Student: The target is a thiamine-binding protein domain-containing protein from Synergistales: MRPLEKTVSCELAFLPVGEGDYGAAVDEVLAMVKNSGLEYSVGPMSTFLRGGRSDVWRLLSEVDAAMADRCKFVMDIRFSNVCGCE

The starting antibody Fv is: VH: QVQLQQSGAELVKPGASVKISCKASGVSPTISYWNWVKQRPGKGLEWIGQILEASGSTNYNGKFKGKATLTADKSSSTAYMQLSSLSSEDSAVYFCARLELKADEKLSEYWGQGTSVTVSS VL: DIQMTQTTSSLSASLGDRVTISCRASQDVKNYLNWYQQKPDGTVKLLIYYASNLHSGVPSRFSGSGSGTDYSLTISNLEQEDIATYFCQQRYSSPRTFGGGTKLEIK

This is the structural model for those sequences.
Amino acid sequence: MRPLEKTVSCELAFLPVGEGDYGAAVDEVLAMVKNSGLEYSVGPMSTFLRGGRSDVWRLLSEVDAAMADRCKFVMDIRFSNVCGCE
Amino acid sequence: QVQLQQSGAELVKPGASVKISCKASGVSPTISYWNWVKQRPGKGLEWIGQILEASGSTNYNGKFKGKATLTADKSSSTAYMQLSSLSSEDSAVYFCARLELKADEKLSEYWGQGTSVTVSS
Amino acid sequence: DIQMTQTTSSLSASLGDRVTISCRASQDVKNYLNWYQQKPDGTVKLLIYYASNLHSGVPSRFSGSGSGTDYSLTISNLEQEDIATYFCQQRYSSPRTFGGGTKLEIK
Repeated sequence: MRPLEKTVSCELAFLPVGEGDYGAAVDEVLAMVKNSGLEYSVGPMSTFLRGGRSDVWRLLSEVDAAMADRCKFVMDIRFSNVCGCE
Repeated sequence: QVQLQQSGAELVKPGASVKISCKASGVSPTISYWNWVKQRPGKGLEWIGQILEASGSTNYNGKFKGKATLTADKSSSTAYMQLSSLSSEDSAVYFCARLELKADEKLSEYWGQGTSVTVSS
Repeated sequence: DIQMTQTTSSLSASLGDRVTISCRASQDVKNYLNWYQQKPDGTVKLLIYYASNLHSGVPSRFSGSGSGTDYSLTISNLEQEDIATYFCQQRYSSPRTFGGGTKLEIK
């Protein structure tokens, strides 16, 4: 049995930099989000994520690890547990 | 096209451990996860967990934590699942499946042939 | 855990028929719903992902539909090779869970 995790939210902007196919890199990250089991919403400037604290951090770490050898990037992360989110 | 070959059937005693391998050929240089699934006779399918090939990051079905350990070797395109402290309830066919994520929200997923594990007293 | 229910465990139909297999989730799975085919020899293949996308190499007589909690797999122009058990799976939430399966037999 696992204790209940608090629900958290995150805004993720994955920003490829330098030379390369930025569209493919963004698409790959979106595919990882869709495989994560998190609630998500793709916005015009970022992707909103919501779920258990450990699941959100797992996804963020997986994106970093998977993309490390595929492109240079910036990950812009806004993480929140405010308002007693469940 | 991706093809997966799993290691052969296992007949083992209670309390032992087994390690099942799953080797892929025809793989793409893309983001890949390995999934493992259990099927007992006359029962449906149970998801055991997944592992990200690039990092070894795992996500387990809580029912299988402490029972199953997933690892992967990306240089050989091979995934492993170790099952520990075997009991009769672990007698099943175990499948690996390789999920390859592609651009344009496309994906591919292929399954191995299954590995039968029989735990007998 | 999200429970996936396939209320029809067994289904008989004739060659050339159109059959529909249903799957219900205990909560909205946001179209993260796959369909799998398991042949009598035990081999498993992905048919449909994300509720309605046809996996590569799958004949077009297979189609998926639905949203929210209710999903369906439709097989048109049923062929002998379609004898199998069909499973739905949700991938929205961990643990990923399967329906109990629907065994399709040809009369």

Tutor: All structures and effects on binding here come from modeling, and none has been tested experimentally.

Student: Numbering sequentially along the heavy chain (HC) and light chain (LC), what does HC p.Ser57Thr do?

Tutor: It is predicted to be deleterious. In CDR-H2, Ser57 touches and hydrogen-bonds to target Glu62, whereas the variant cannot be docked reliably. Threonine retains the hydroxyl, so its extra methyl may fit poorly. The starting design remains the reference.

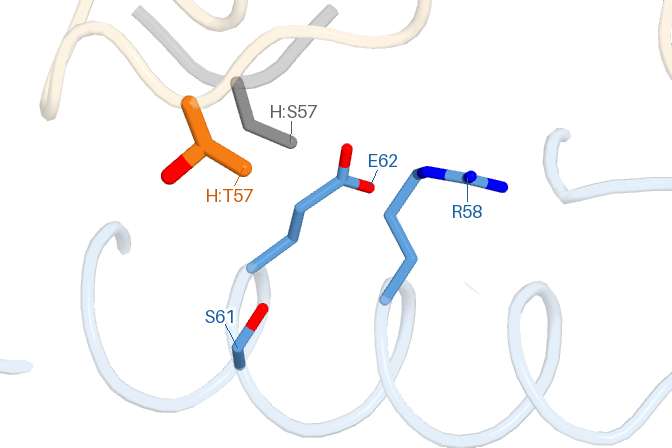
HC p.Ser57Thr near target Arg58, Ser61 and Glu62, with the old side chain gray, the new orange and target residues blue. Dashes in these pictures mark polar contacts in a single prediction; the discussion ignores those that don't recur across predictions.

Student: What about HC p.Leu101Pro + LC p.Ser93Asn?

Tutor: The pair is predicted to be strongly deleterious. HC Leu101 rests on target Ala31 and Met32, while LC Ser93 only grazes target Gly37. No dependable pose emerges afterward. Proline might sacrifice hydrophobic contact or distort CDR-H3, though neither mutation is isolated.

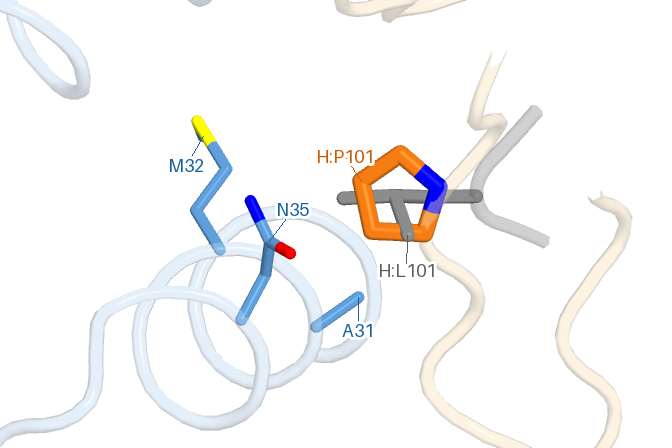
HC p.Leu101Pro beside target Ala31, Met32 and Asn35.

Student: And HC p.Leu52Ala + p.Ala103Pro?

Tutor: A strongly deleterious effect is predicted, with the pose uncertain. HC Leu52 lies against target Glu62, and HC Ala103 brushes target Asp27. Shortening one and stiffening the backbone at the other could each hurt.

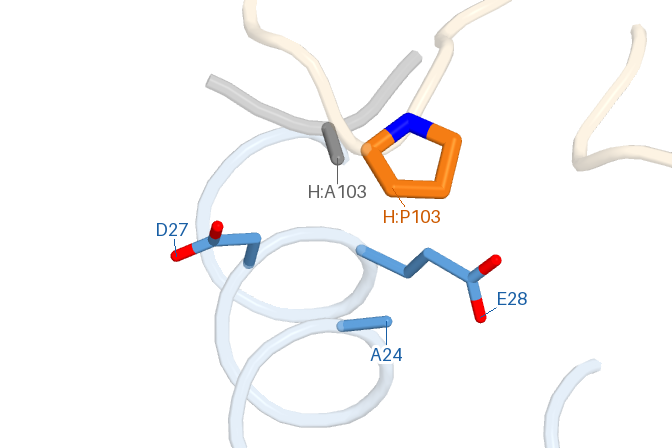
HC p.Ala103Pro, overlaid on the reference pose, near target Ala24, Asp27 and Glu28.

Student: How does LC p.Tyr32Asp fare?

Tutor: It is predicted to be strongly beneficial and becomes the reference. This CDR-L1 tyrosine contacts target Lys34 and Tyr40, hydrogen-bonding to the latter; aspartate merely skims Lys34. Elsewhere, HC Gln50 gains hydrogen bonds to target Asn35 and HC Ile31 reaches target Arg70, although HC Tyr33 loses its bond to target Glu62. Perhaps removing the ring lets the antibody settle better, or the negative charge suits the nearby lysine.

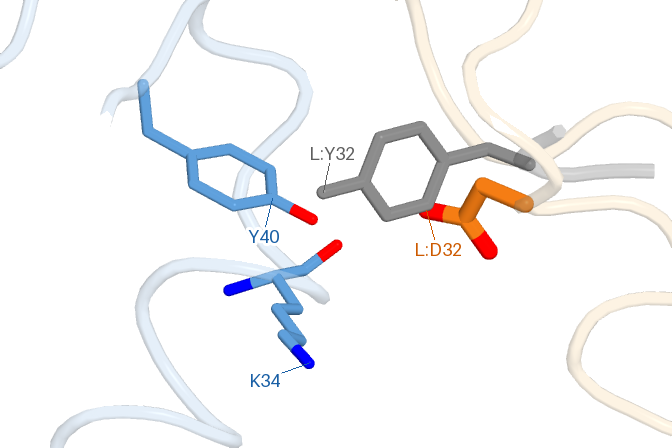
LC p.Tyr32Asp with target Lys34 and Tyr40.

Student: What happens with HC p.Ile31Pro + LC p.Tyr92Lys?

Tutor: Together they are predicted to be beneficial, and both are carried forward. Proline keeps isoleucine's contacts with target Glu28, Met32 and Ala66, giving up Arg70, and may steady CDR-H1. LC position 92 stays peripheral, near target Gly37. HC Tyr33 regains its bond to target Glu62 and HC Thr30 meets target Glu28, while HC Pro29 and Gln50 each lose a hydrogen bond. Neither mutation can take sole credit.

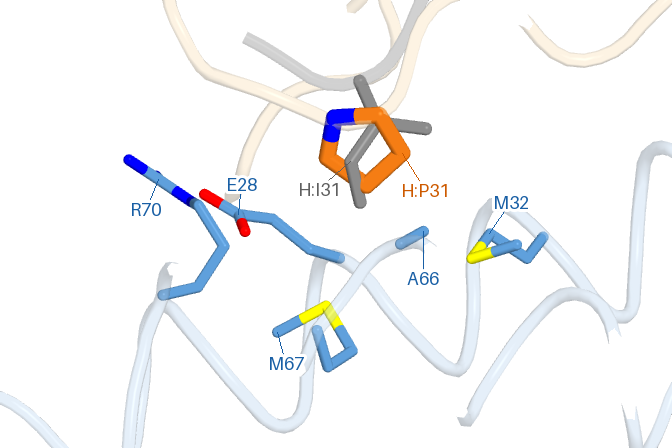
HC p.Ile31Pro among target Glu28, Met32, Ala66 and Arg70.

Student: What of HC p.Thr30Arg + HC p.Ser32Ile + LC p.Arg96Lys?

Tutor: This combination is predicted to be beneficial and becomes the reference. HC Arg30 adds a salt bridge to threonine's contact with target Glu28, despite approaching the positive target Arg70. HC position 32 has no consistent contact either way, and LC Lys96 preserves arginine's hydrogen bonds to target Asn35. The salt bridge is a plausible but unisolated cause.

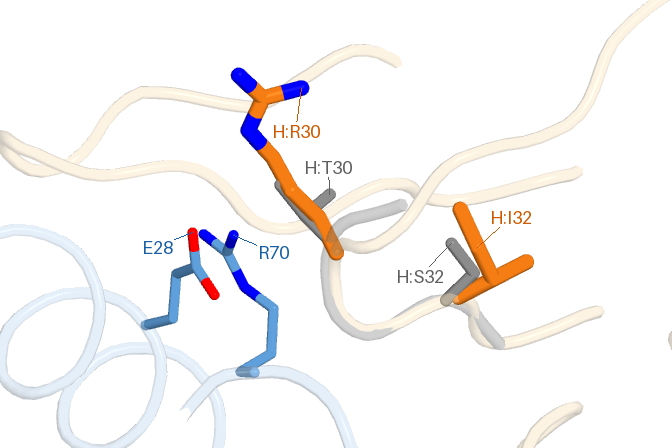
HC p.Thr30Arg + p.Ser32Ile with target Glu28 and Arg70.

Student: And HC p.Pro29Gln + HC p.Lys102Asn + LC p.Lys96Tyr?

Tutor: They are predicted to be strongly deleterious. HC Gln29 adds a backbone hydrogen bond to target Arg70, and HC position 102 remains marginal. But LC Tyr96 only brushes target Asn35, forfeiting lysine's bonds to its backbone and side chain, which may outweigh that gain.

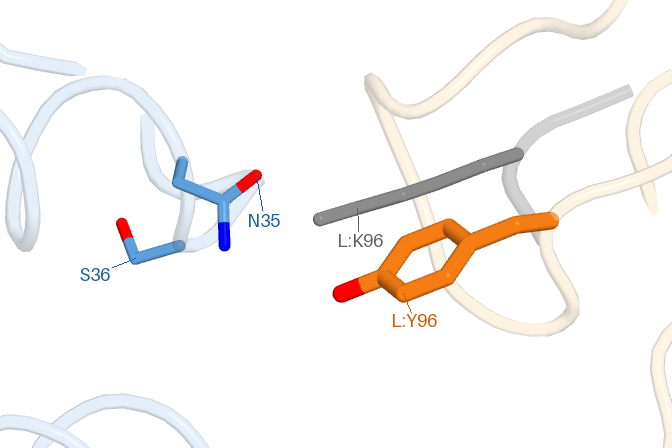
LC p.Lys96Tyr near target Asn35 and Ser36.

Student: What does HC p.Pro31Asp + p.Tyr33Gln give?

Tutor: A result predicted to be strongly deleterious, without a trustworthy pose. In the reference, HC Tyr33 spans target Met32, Asn35 and Glu62, hydrogen-bonding to the last. Glutamine lacks its broad ring, while aspartate at HC 31 would bring negative charge toward target Glu28 and the nonpolar Met32. Either could be responsible.

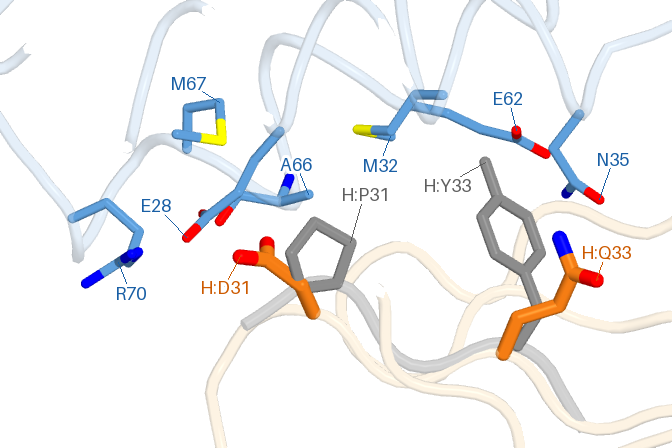
HC p.Pro31Asp + p.Tyr33Gln, overlaid on the reference pose, with target Glu28, Met32, Asn35 and Glu62.

Student: How about HC p.Asn59Ser?

Tutor: That is predicted to be neutral, so the reference stands. Both residues lie against target Arg58, suggesting that this CDR-H2 contact does not need the amide.

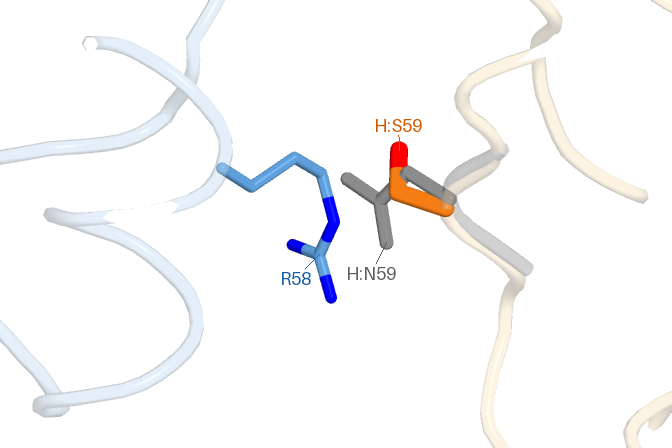
HC p.Asn59Ser beside target Arg58.

Student: And HC p.Tyr33Thr + p.Asn59Phe + p.Asp104Asn?

Tutor: The trio is predicted to be strongly deleterious, and its placement is unclear. Neutralizing HC Asp104, whose backbone bonds to target Asp27, could ease repulsion between them. However, HC 33 loses its ring and HC 59 becomes bulky beside target Arg58, so the effects cannot be separated.

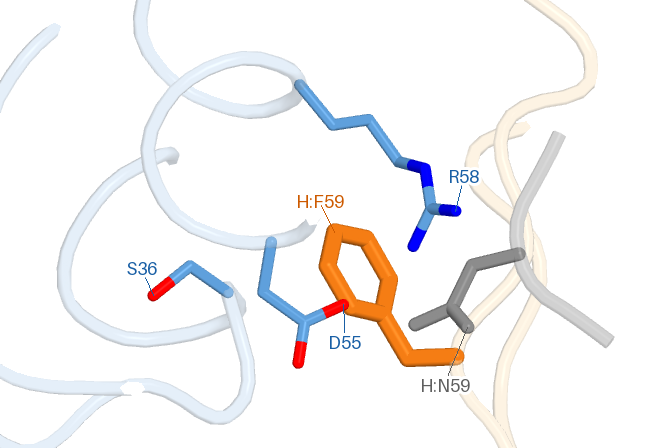
HC p.Asn59Phe near target Ser36, Asp55 and Arg58.

Student: What about HC p.Tyr33Val + p.Ala103Ser?

Tutor: These too are predicted to be strongly deleterious, with no reliable docking. Valine has neither tyrosine's reach nor its hydroxyl for target Glu62. Serine also adds polarity where HC Ala103 now nestles against target Ala24 and Asp27, which may contribute.

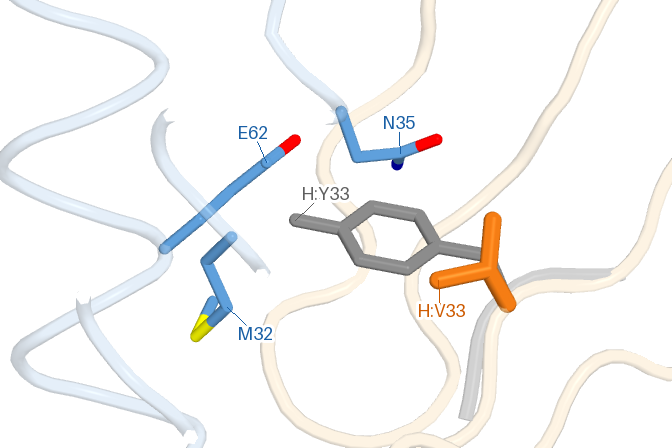
HC p.Tyr33Val, overlaid on the reference pose, with target Met32, Asn35 and Glu62.

Student: How does HC p.Ala54Ser + p.Ser57Asp do?

Tutor: It is predicted to be deleterious. HC Ser54 sits closer against target Ala65, and HC Asp57 contacts target Arg58 and bonds to target Ser61. Yet serine's hydrogen bond to target Glu62 gives way to neighboring negative charges, a likely penalty. HC Leu52 also loses target Ala66.

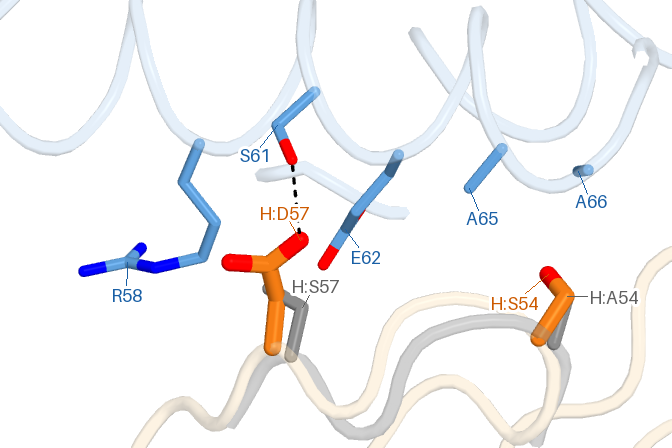
HC p.Ala54Ser + p.Ser57Asp near target Arg58, Ser61, Glu62 and Ala65.

Student: And HC p.Leu99Ile?

Tutor: The swap is predicted to be deleterious. Leucine's faint contact with target Asn35 disappears, as do LC Lys96's bond to that side chain and HC Leu52's contact with target Ala66. Branching nearer the backbone may disturb CDR-H3 and its neighbors.

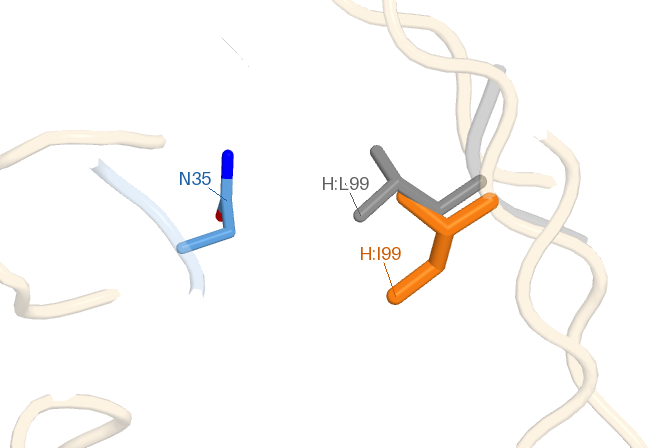
HC p.Leu99Ile near target Asn35.

Student: What follows from HC p.Leu52Ala + HC p.Ser57Asp + LC p.Tyr50Lys?

Tutor: The set is predicted to be strongly deleterious. The antibody shifts, and all three positions disengage: HC 52 from target Glu62 and Ala66, HC 57 from Glu62, and LC 50 from target Lys34. Lost bulk and like charges facing Glu62 and Lys34 could all contribute.

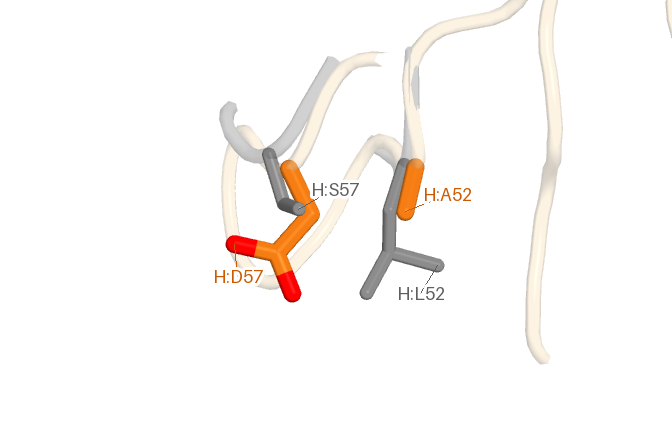
HC p.Leu52Ala + p.Ser57Asp, with the reference overlaid on the new pose and no target residue close enough to show.

Student: What about HC p.Arg30Lys + LC p.Lys96Gly?

Tutor: A deleterious outcome is predicted. HC Lys30 keeps the salt bridge to target Glu28 but fits against it less closely, and LC Gly96 abandons the hydrogen bonds to target Asn35. Either loss may matter.

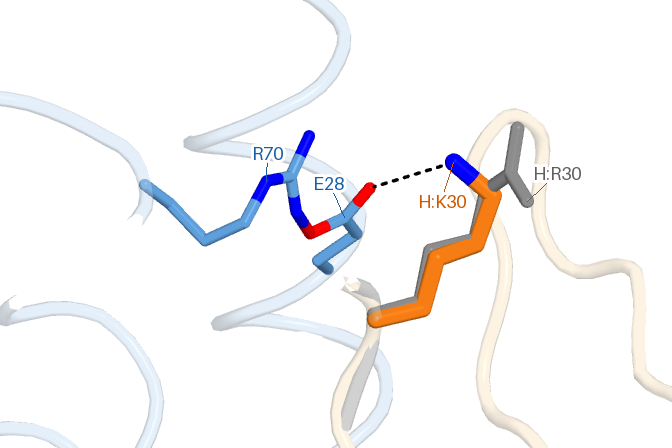
HC p.Arg30Lys with target Glu28 and Arg70.

Student: And HC p.Tyr33Thr + LC p.Ser93Leu?

Tutor: They are predicted to be strongly deleterious, leaving the pose unresolved. LC Ser93 hardly reaches target Gly37, so suspicion falls on losing HC Tyr33's contacts with target Met32, Asn35 and Glu62. Every replacement of that tyrosine fares badly, though always alongside other mutations.

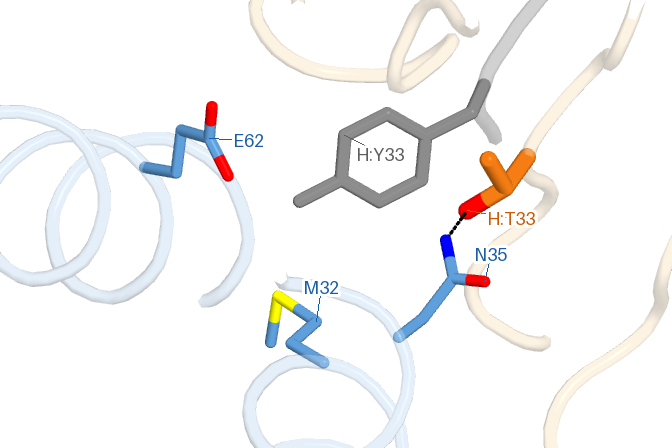
HC p.Tyr33Thr with target Met32, Asn35 and Glu62.

Student: Which design is best overall?

Tutor: The one carrying HC p.Thr30Arg + p.Ile31Pro + p.Ser32Ile and LC p.Tyr32Asp + p.Tyr92Lys + p.Arg96Lys. It has a confidently modeled interface and is predicted to bind far better than the start: VH: QVQLQQSGAELVKPGASVKISCKASGVSPRPIYWNWVKQRPGKGLEWIGQILEASGSTNYNGKFKGKATLTADKSSSTAYMQLSSLSSEDSAVYFCARLELKADEKLSEYWGQGTSVTVSS VL: DIQMTQTTSSLSASLGDRVTISCRASQDVKNDLNWYQQKPDGTVKLLIYYASNLHSGVPSRFSGSGSGTDYSLTISNLEQEDIATYFCQQRKSSPKTFGGGTKLEIK

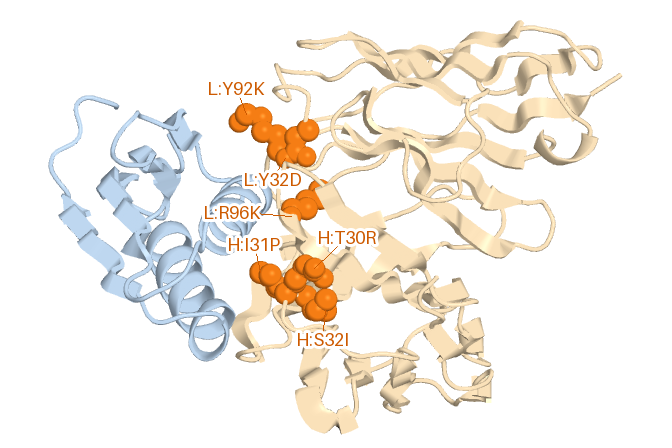
The final complex, with the target pale blue, the binder pale orange and mutated side chains as orange spheres.

Student: What does this target want from a binder?

Tutor: The predictions favor nonpolar cover for its helical patch of Ala31, Met32 and Ala66, from HC Pro31, Leu52 and Leu101, with the ring of HC Tyr33 alongside. Around that, they favor hydroxyls at HC 33 and 57 for target Glu62, arginine at HC 30 for target Glu28, and long donors such as LC Arg91 and Lys96 for target Asn35. Aspartate is preferred to tyrosine at LC 32, while HC 59 accepts asparagine or serine.

They disfavor threonine at HC 57 and isoleucine at HC 99. Less certainly, because these mutations come in combinations, they argue against shrinking HC Tyr33 or Leu52, adding proline to CDR-H3, placing an acid beside target Glu62, or giving up the hydrogen bonds to target Asn35.